The target was a putative PIN family toxin from a Burkholderiales toxin-antitoxin system: MKSPPRWVVDTNVLISALLWQGTPSKVFELAGDGGIQLLTSRVLLDELAATLVKPKLARFVEATGLSAADMLRNYRRLASTVAVKPLAQAVSRDSDDDAVLACALAARAAIIVTGDDDLLILGKFMEIPILTVAQALGTAIGSEK

The starting design was a minibinder of 74 residues: GREERIRIKMNYFNFKDVMLSKHIANIEKMLKRNERDGSLSDEEEKYFKALLKELKKLYAKLKRDIAAYLASLQ

Computed backbone of the complex, before any changes:
Amino acid sequence: MKSPPRWVVDTNVLISALLWQGTPSKVFELAGDGGIQLLTSRVLLDELAATLVKPKLARFVEATGLSAADMLRNYRRLASTVAVKPLAQAVSRDSDDDAVLACALAARAAIIVTGDDDLLILGKFMEIPILTVAQALGTAIGSEK
Amino acid sequence: GREERIRIKMNYFNFKDVMLSKHIANIEKMLKRNERDGSLSDEEEKYFKALLKELKKLYAKLKRDIAAYLASLQ
Repeated sequence: MKSPPRWVVDTNVLISALLWQGTPSKVFELAGDGGIQLLTSRVLLDELAATLVKPKLARFVEATGLSAADMLRNYRRLASTVAVKPLAQAVSRDSDDDAVLACALAARAAIIVTGDDDLLILGKFMEIPILTVAQALGTAIGSEK
Repeated sequence: GREERIRIKMNYFNFKDVMLSKHIANIEKMLKRNERDGSLSDEEEKYFKALLKELKKLYAKLKRDIAAYLASLQ
């Protein structure tokens, strides 16, 4: 096997993975084990940074003892950043989720990982499957059914 | 290649080490302050004590995983 499959993970999944020790945090372990490659973009990193400082998350961030900058720095070291080109046309008009979709296309991602029902209902974007965290982890672990 | 996989693994380990150790230290500080001034409700105190126990368990596992990984590189 040459390269692990490339995953793009939306901001809300990343927030969950950074702040809690539940299922979404297993994405980081899988990346660290070399089972996947995490891809991101400057726009997604900026969105993550902006989200981590929102007042509704303040007490959760404070409880960790880490700053948003610390979390962002560490995520950036674990993930790879791709240059995102505008799509051939204004797919950017689809929704607030254009950044995730644009990143996935630029990264030639194998899957998009999200908890957003509006994205999940699409099933796929440009042949890239859109999966929940649980579904994505199921494909990587290779567990028997 | 191999050097890149090692770098990524070590970046993940460092990430989790920092996350868990700082989280533990901060909760220990909060609980110690609570003993002095009662800053936490009974419910909050129970929550943080339970969380601290779980975080310490996860951190112990992480330390074992790091040691095993470093041994596997030799």

The binder's first helix lay across a largely helical site. Toward one end, its Ile8, Lys9, Tyr12 and Phe15 met a target patch that included Phe28, Glu29, Gly32 and Asp33. Farther along, its Met19, Lys22, His23 and Asn26 faced the target stretch from Glu62 to Leu66, where a helix runs into a loop. Leu58, on the binder's second helix, reached target Gln21. All structures and binding effects described here were computed, and none was measured in an experiment.

The first mutant had arginine in place of Ile8, and predicted binding was reduced. The isoleucine had rested against target Gly32, whereas the mutant could not be placed reliably on the target. A glycine leaves a helix surface open, which may suit a compact hydrophobic partner better than a long, charged one.

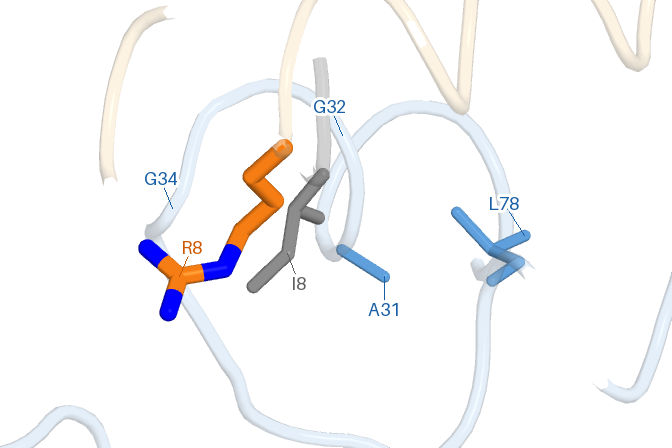
Arginine (orange) in place of Ile8 (gray), with target Ala31, Gly32 and Leu78 in blue. Throughout, dashed lines are the polar contacts of just the one model drawn; some don't hold up in repeat predictions, and the text doesn't count them.

With valine in place of Phe15 and leucine in place of Val18, computed binding went down. The ring had packed against target Leu18, Phe28 and Asn74, while binder Val18 only grazed target Leu66. No dependable model of the complex emerged. Valine was plausibly too short to fill the ring's space, though either mutation could have contributed.

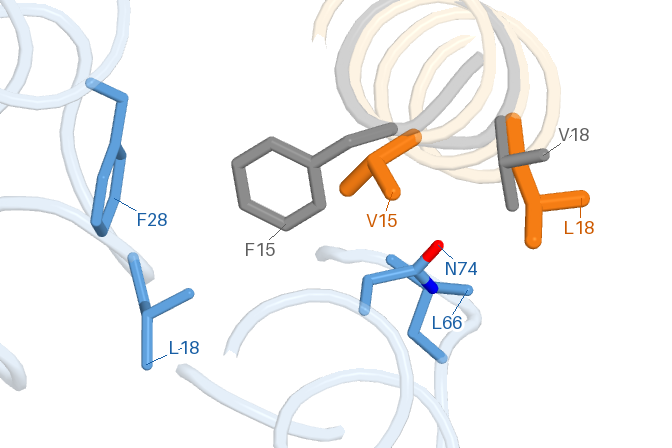
Valine in place of Phe15 and leucine in place of Val18, overlaid on the earlier pose near target Leu18, Phe28, Leu66 and Asn74.

Glutamine in place of Asn14, together with leucine in place of Lys22, was disfavored by the calculation. The asparagine had scarcely reached target Arg77, and the lysine had lain against target Leu66. Leucine might seem a natural partner for another leucine, but the mutant's placement was uncertain, and the contacts did not explain the loss.

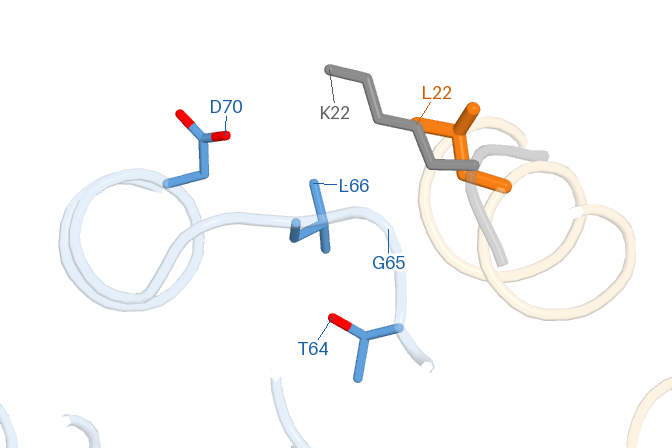
Leucine in place of Lys22, near target Gly65, Leu66 and Asp70.

When leucine in place of Lys22 was paired with glutamine in place of Asn26, predicted binding fell sharply. The asparagine had hydrogen-bonded to the backbone of target Glu62 and Ala63 and packed against Gly65. An extra methylene may fit poorly so close to the target's main chain, although no trustworthy pose was available to check this.

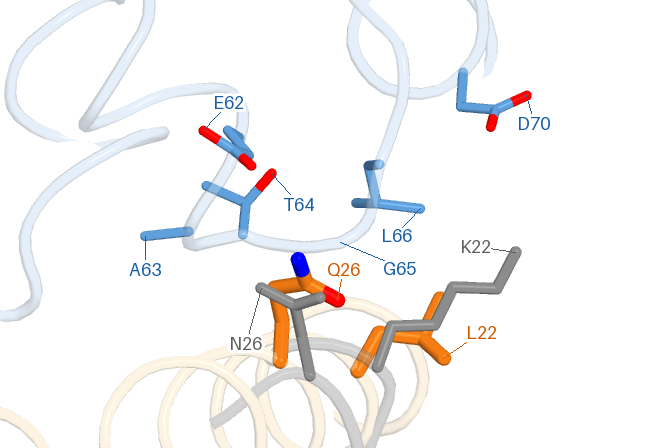
Glutamine in place of Asn26 and leucine in place of Lys22, along target Glu62 to Leu66.

Histidine in place of Tyr12 and tryptophan in place of Asn26 greatly reduced predicted binding. The tyrosine had covered target Phe28, Glu29 and Gly32, and the mutant found no clear binding position. A smaller, more polar ring may have weakened that patch, or the bulky tryptophan may have crowded the target backbone.

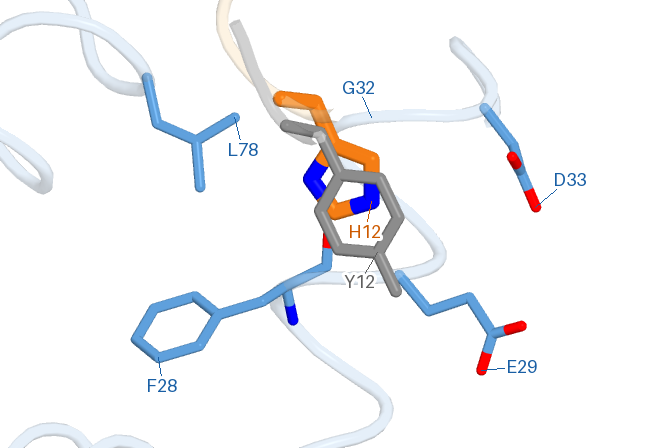
Histidine in place of Tyr12, facing target Phe28, Glu29 and Gly32.

A mutant with glycine in place of Lys9 and phenylalanine in place of Leu20 was strongly disfavored by the calculation. The lysine had formed a salt bridge with target Asp33, while the leucine merely brushed target Gln21. The new contacts were unresolved, but glycine removes the charge and tends to destabilize helices, either of which could have mattered.

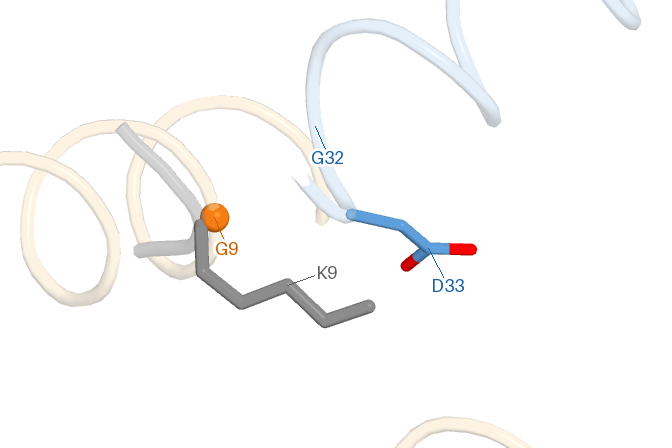
Glycine in place of Lys9, beside target Gly32 and Asp33.

With phenylalanine in place of both Lys16 and Leu51, computed binding went up. Position 16 traded a hydrogen bond to target Gln21 for packing against target Phe28. Position 51, previously without a steady contact, now met target Trp20, and binder Tyr47 gained a hydrogen bond to Trp20 and contact with target Phe60. Meanwhile, binder Phe15 lost target Phe28, and binder Met19 lost target Leu18. Fuller engagement of the second helix may have outweighed those losses. Both mutations were carried forward in the best design so far.

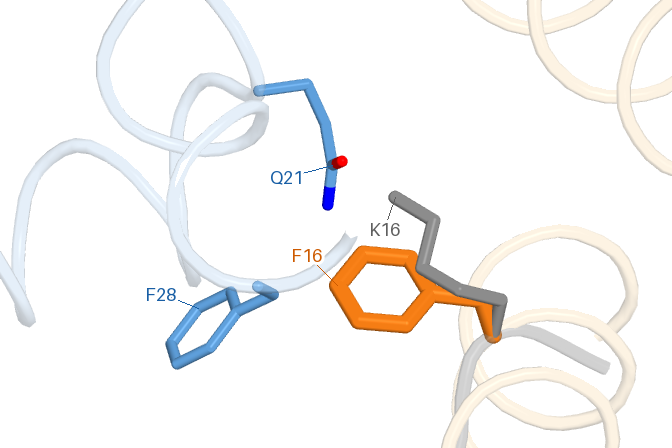
Phenylalanine in place of Lys16, near target Gln21 and Phe28.

On that background, glutamine in place of Met19 reduced predicted binding by a wide margin. Either side chain packed against target Leu66, but other contacts shifted. The binder gained packing around target Arg59 and Ala63, while its Phe15 left target Leu18 and its Leu58 left target Gln21. A polar amide beside a leucine, with no hydrogen bond to the target in return, may have been costly.

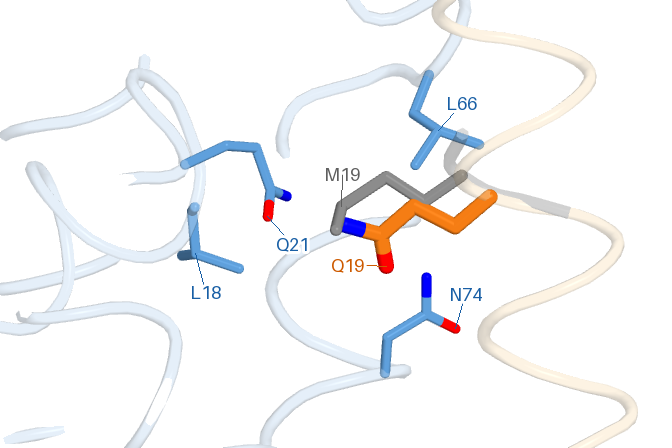
Glutamine in place of Met19, among target Leu18, Gln21, Leu66 and Asn74.

Arginine in place of Glu44 and tyrosine in place of Leu58 sent computed binding steeply down. The glutamate had made a salt bridge with target Arg59, and the leucine had touched target Gln21. The complex could no longer be modeled with confidence. Repulsion between two arginines was a likely cause, though the larger residue at 58 could have shared the blame.

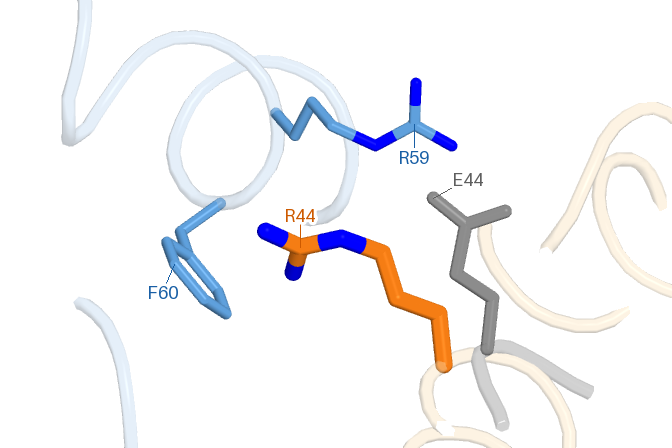
Arginine in place of Glu44, opposite target Arg59 and Phe60.

Next came asparagine in place of Phe15 with lysine in place of Asn26, and predicted binding was much reduced. The mutations removed a ring that had contacted target Leu18 and Asn74 and an amide that had bonded to the backbone of target Glu62. No convincing pose remained, perhaps because two separate parts of the interface were disturbed at once.

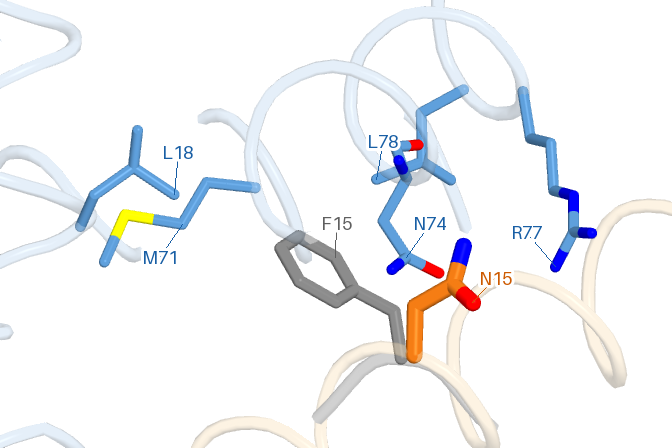
Asparagine in place of Phe15, overlaid on the earlier pose near target Leu18, Asn74 and Leu78.

Isoleucine in place of Leu20 and tyrosine in place of Glu44 left predicted binding essentially unchanged. Position 20 loosened its contact with target Gln21, which binder Phe16 picked up. The tyrosine gave up the salt bridge to target Arg59 and only skimmed target Phe60. That bridge therefore seemed dispensable here, suggesting that its removal alone did not account for the arginine mutant's result.

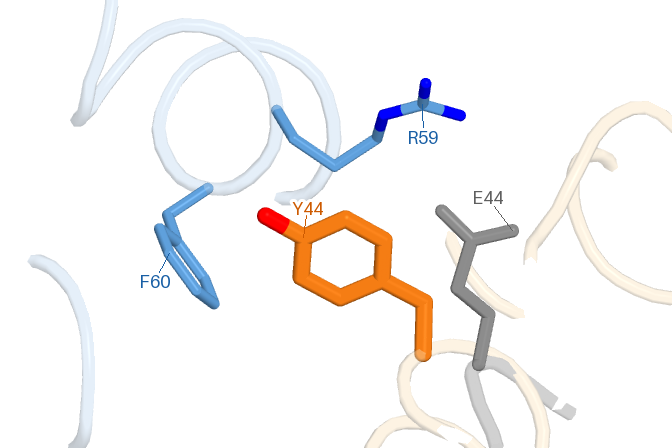
Tyrosine in place of Glu44, near target Arg59 and Phe60.

With phenylalanine in place of Ile8 and leucine in place of Phe15, computed binding held about level. The new ring at 8 retained target Gly32 and added Leu78, while the leucine kept target Asn74 and exchanged Leu18 for Leu78. Sizable hydrophobic residues could apparently share this surface in more than one way. The best design so far stayed as it was.

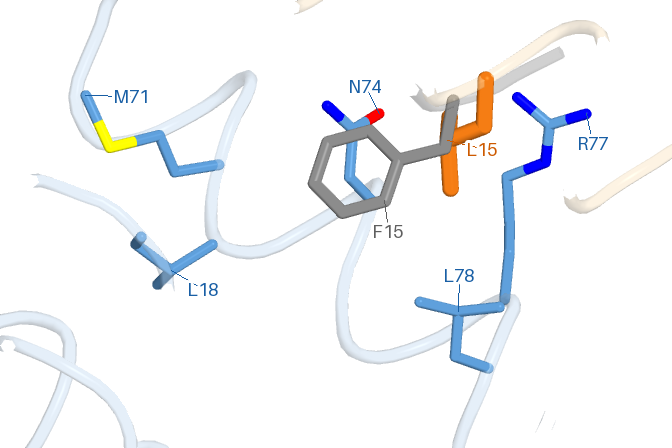
Leucine in place of Phe15, near target Leu18, Asn74 and Leu78.

Lysine in place of Tyr12, combined with glutamate in place of Met30, was heavily disfavored by the calculation. The tyrosine had spanned target Phe28, Glu29 and Gly32, and the methionine had rested on target Ala63. The mutant's position was ill defined, but charged side chains were probably poor substitutes at one or both packing sites.

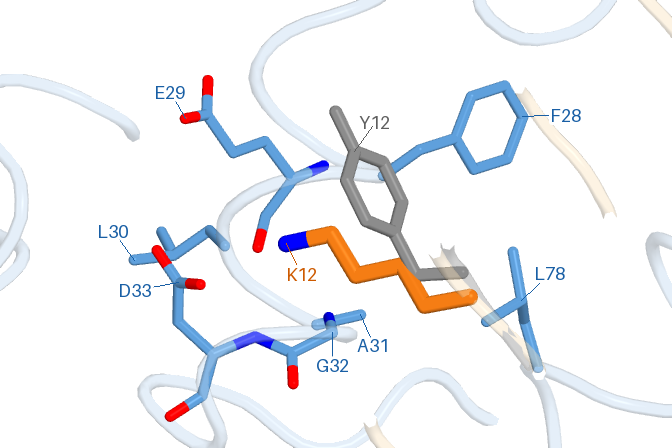
Lysine in place of Tyr12, overlaid on the earlier pose near target Phe28, Glu29 and Gly32.

Aspartate in place of Asn26, on its own, sharply reduced predicted binding. Aspartate is nearly the same size but cannot donate the hydrogen bond that asparagine likely offered the backbone of target Glu62. Although the model gave no reliable arrangement, a negative charge near backbone carbonyls and a glutamate would be expected to be unfavorable.

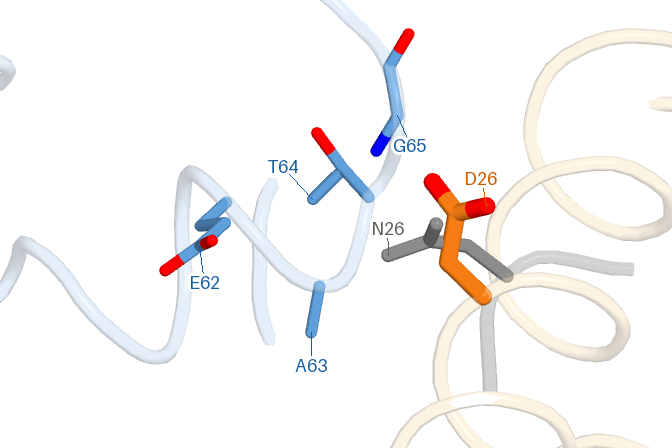
Aspartate in place of Asn26, beside target Glu62 to Gly65.

Glutamine in place of Met19, this time with glycine in place of Asn26, improved predicted binding. Position 19 exchanged packing against target Leu66 for a hydrogen bond to target Asn74. The glycine lost the bond to target Glu62 and made only faint contact with Ala63 and Gly65. Farther off, binder Tyr12 shifted toward target Ala31 and Leu78. Since the same glutamine had fared badly alone, glycine made the difference, perhaps by letting the helix settle where the amide could find a partner. Both mutations joined the best design so far.

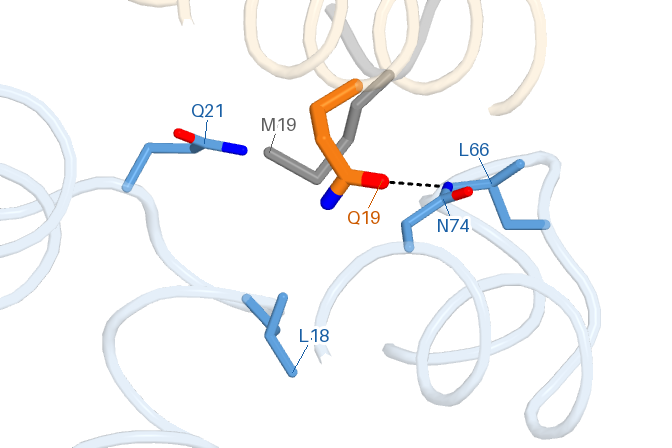
Glutamine in place of Met19, with target Leu18, Gln21, Leu66 and Asn74.

Lysine in place of Phe16, a return to the starting residue, was favored by the calculation and was kept. Packing against target Phe28 and Glu29 gave way to a hydrogen bond with target Gln21, to which binder Gln19 now also bonded. Binder Ile8 regained target Gly32, and binder Tyr12 moved back to target Glu29. A polar pair seemed to suit Gln21. The result also hinted that binder Phe51 had driven the earlier gain from two phenylalanines, though the background had since changed.

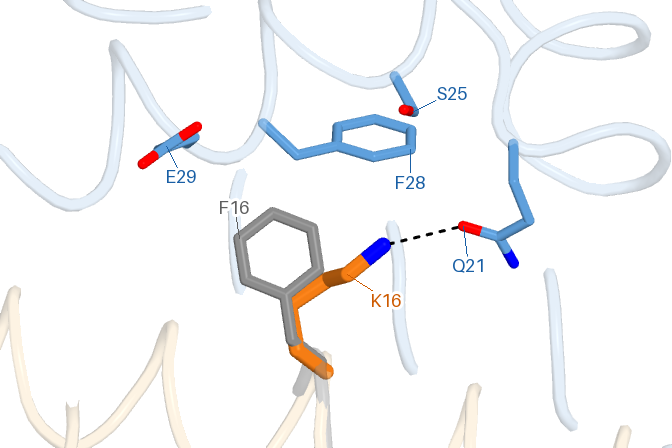
Lysine in place of Phe16, near target Gln21, Phe28 and Glu29.

With tryptophan in place of Asn11 and phenylalanine in place of Tyr12, computed binding dropped a long way. The tryptophan leaned on target Arg77 but lost the asparagine's hydrogen bond to its backbone. The phenylalanine kept the tyrosine's packing partners, while binder Ile8 lost target Gly32 and binder Phe15 lost target Phe28 and Leu78. Bulk at position 11 may have pried this end away, although a role for the missing hydroxyl could not be excluded.

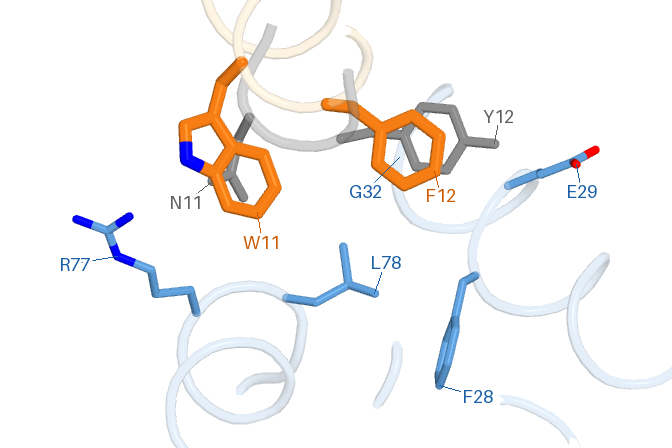
Phenylalanine in place of Tyr12 and tryptophan in place of Asn11, near target Phe28, Glu29, Arg77 and Leu78.

The best design overall had glutamine in place of Met19, glycine in place of Asn26 and phenylalanine in place of Leu51, with Lys16 restored. Its predicted binding was greatly improved over the start, and its interface was modeled with confidence.

Its sequence was: GREERIRIKMNYFNFKDVQLSKHIAGIEKMLKRNERDGSLSDEEEKYFKAFLKELKKLYAKLKRDIAAYLASLQ

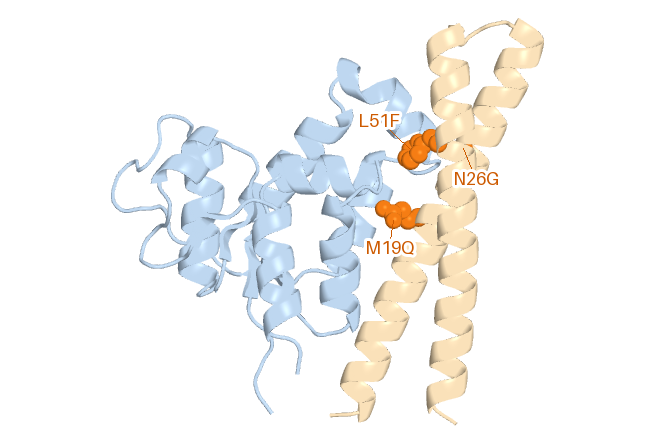
The final complex, with the target pale blue, the binder pale orange and the side chains that differ from the start as orange spheres.

Taken together, the predictions favored a binder with substantial hydrophobic or aromatic side chains at positions 8, 12 and 15, covering target Phe28, Gly32 and Leu78. Polar contacts bordered that patch, with binder Lys9 paired to target Asp33, binder Asn11 bonded to the backbone of target Arg77, and binder Lys16 and Gln19 bonded to target Gln21. Glutamine at 19 was favored only alongside glycine at 26. Farther along, the binder's His23, Ile27 and Met30 gathered around target Ala63, and its Arg33 and Glu44 met the opposite charges of target Glu62 and Arg59. On the second helix, aromatic Tyr47, Phe48 and Phe51 extended the interface over target Trp20, Arg59 and Phe60.

The calculations argued against aspartate at binder position 26. Less directly, because these mutations came in pairs, they also argued against larger residues at 26, charges at 8, 12 or 30, small or polar residues at 15, glycine at 9, bulk at 11, leucine at 22, and a positive charge facing target Arg59.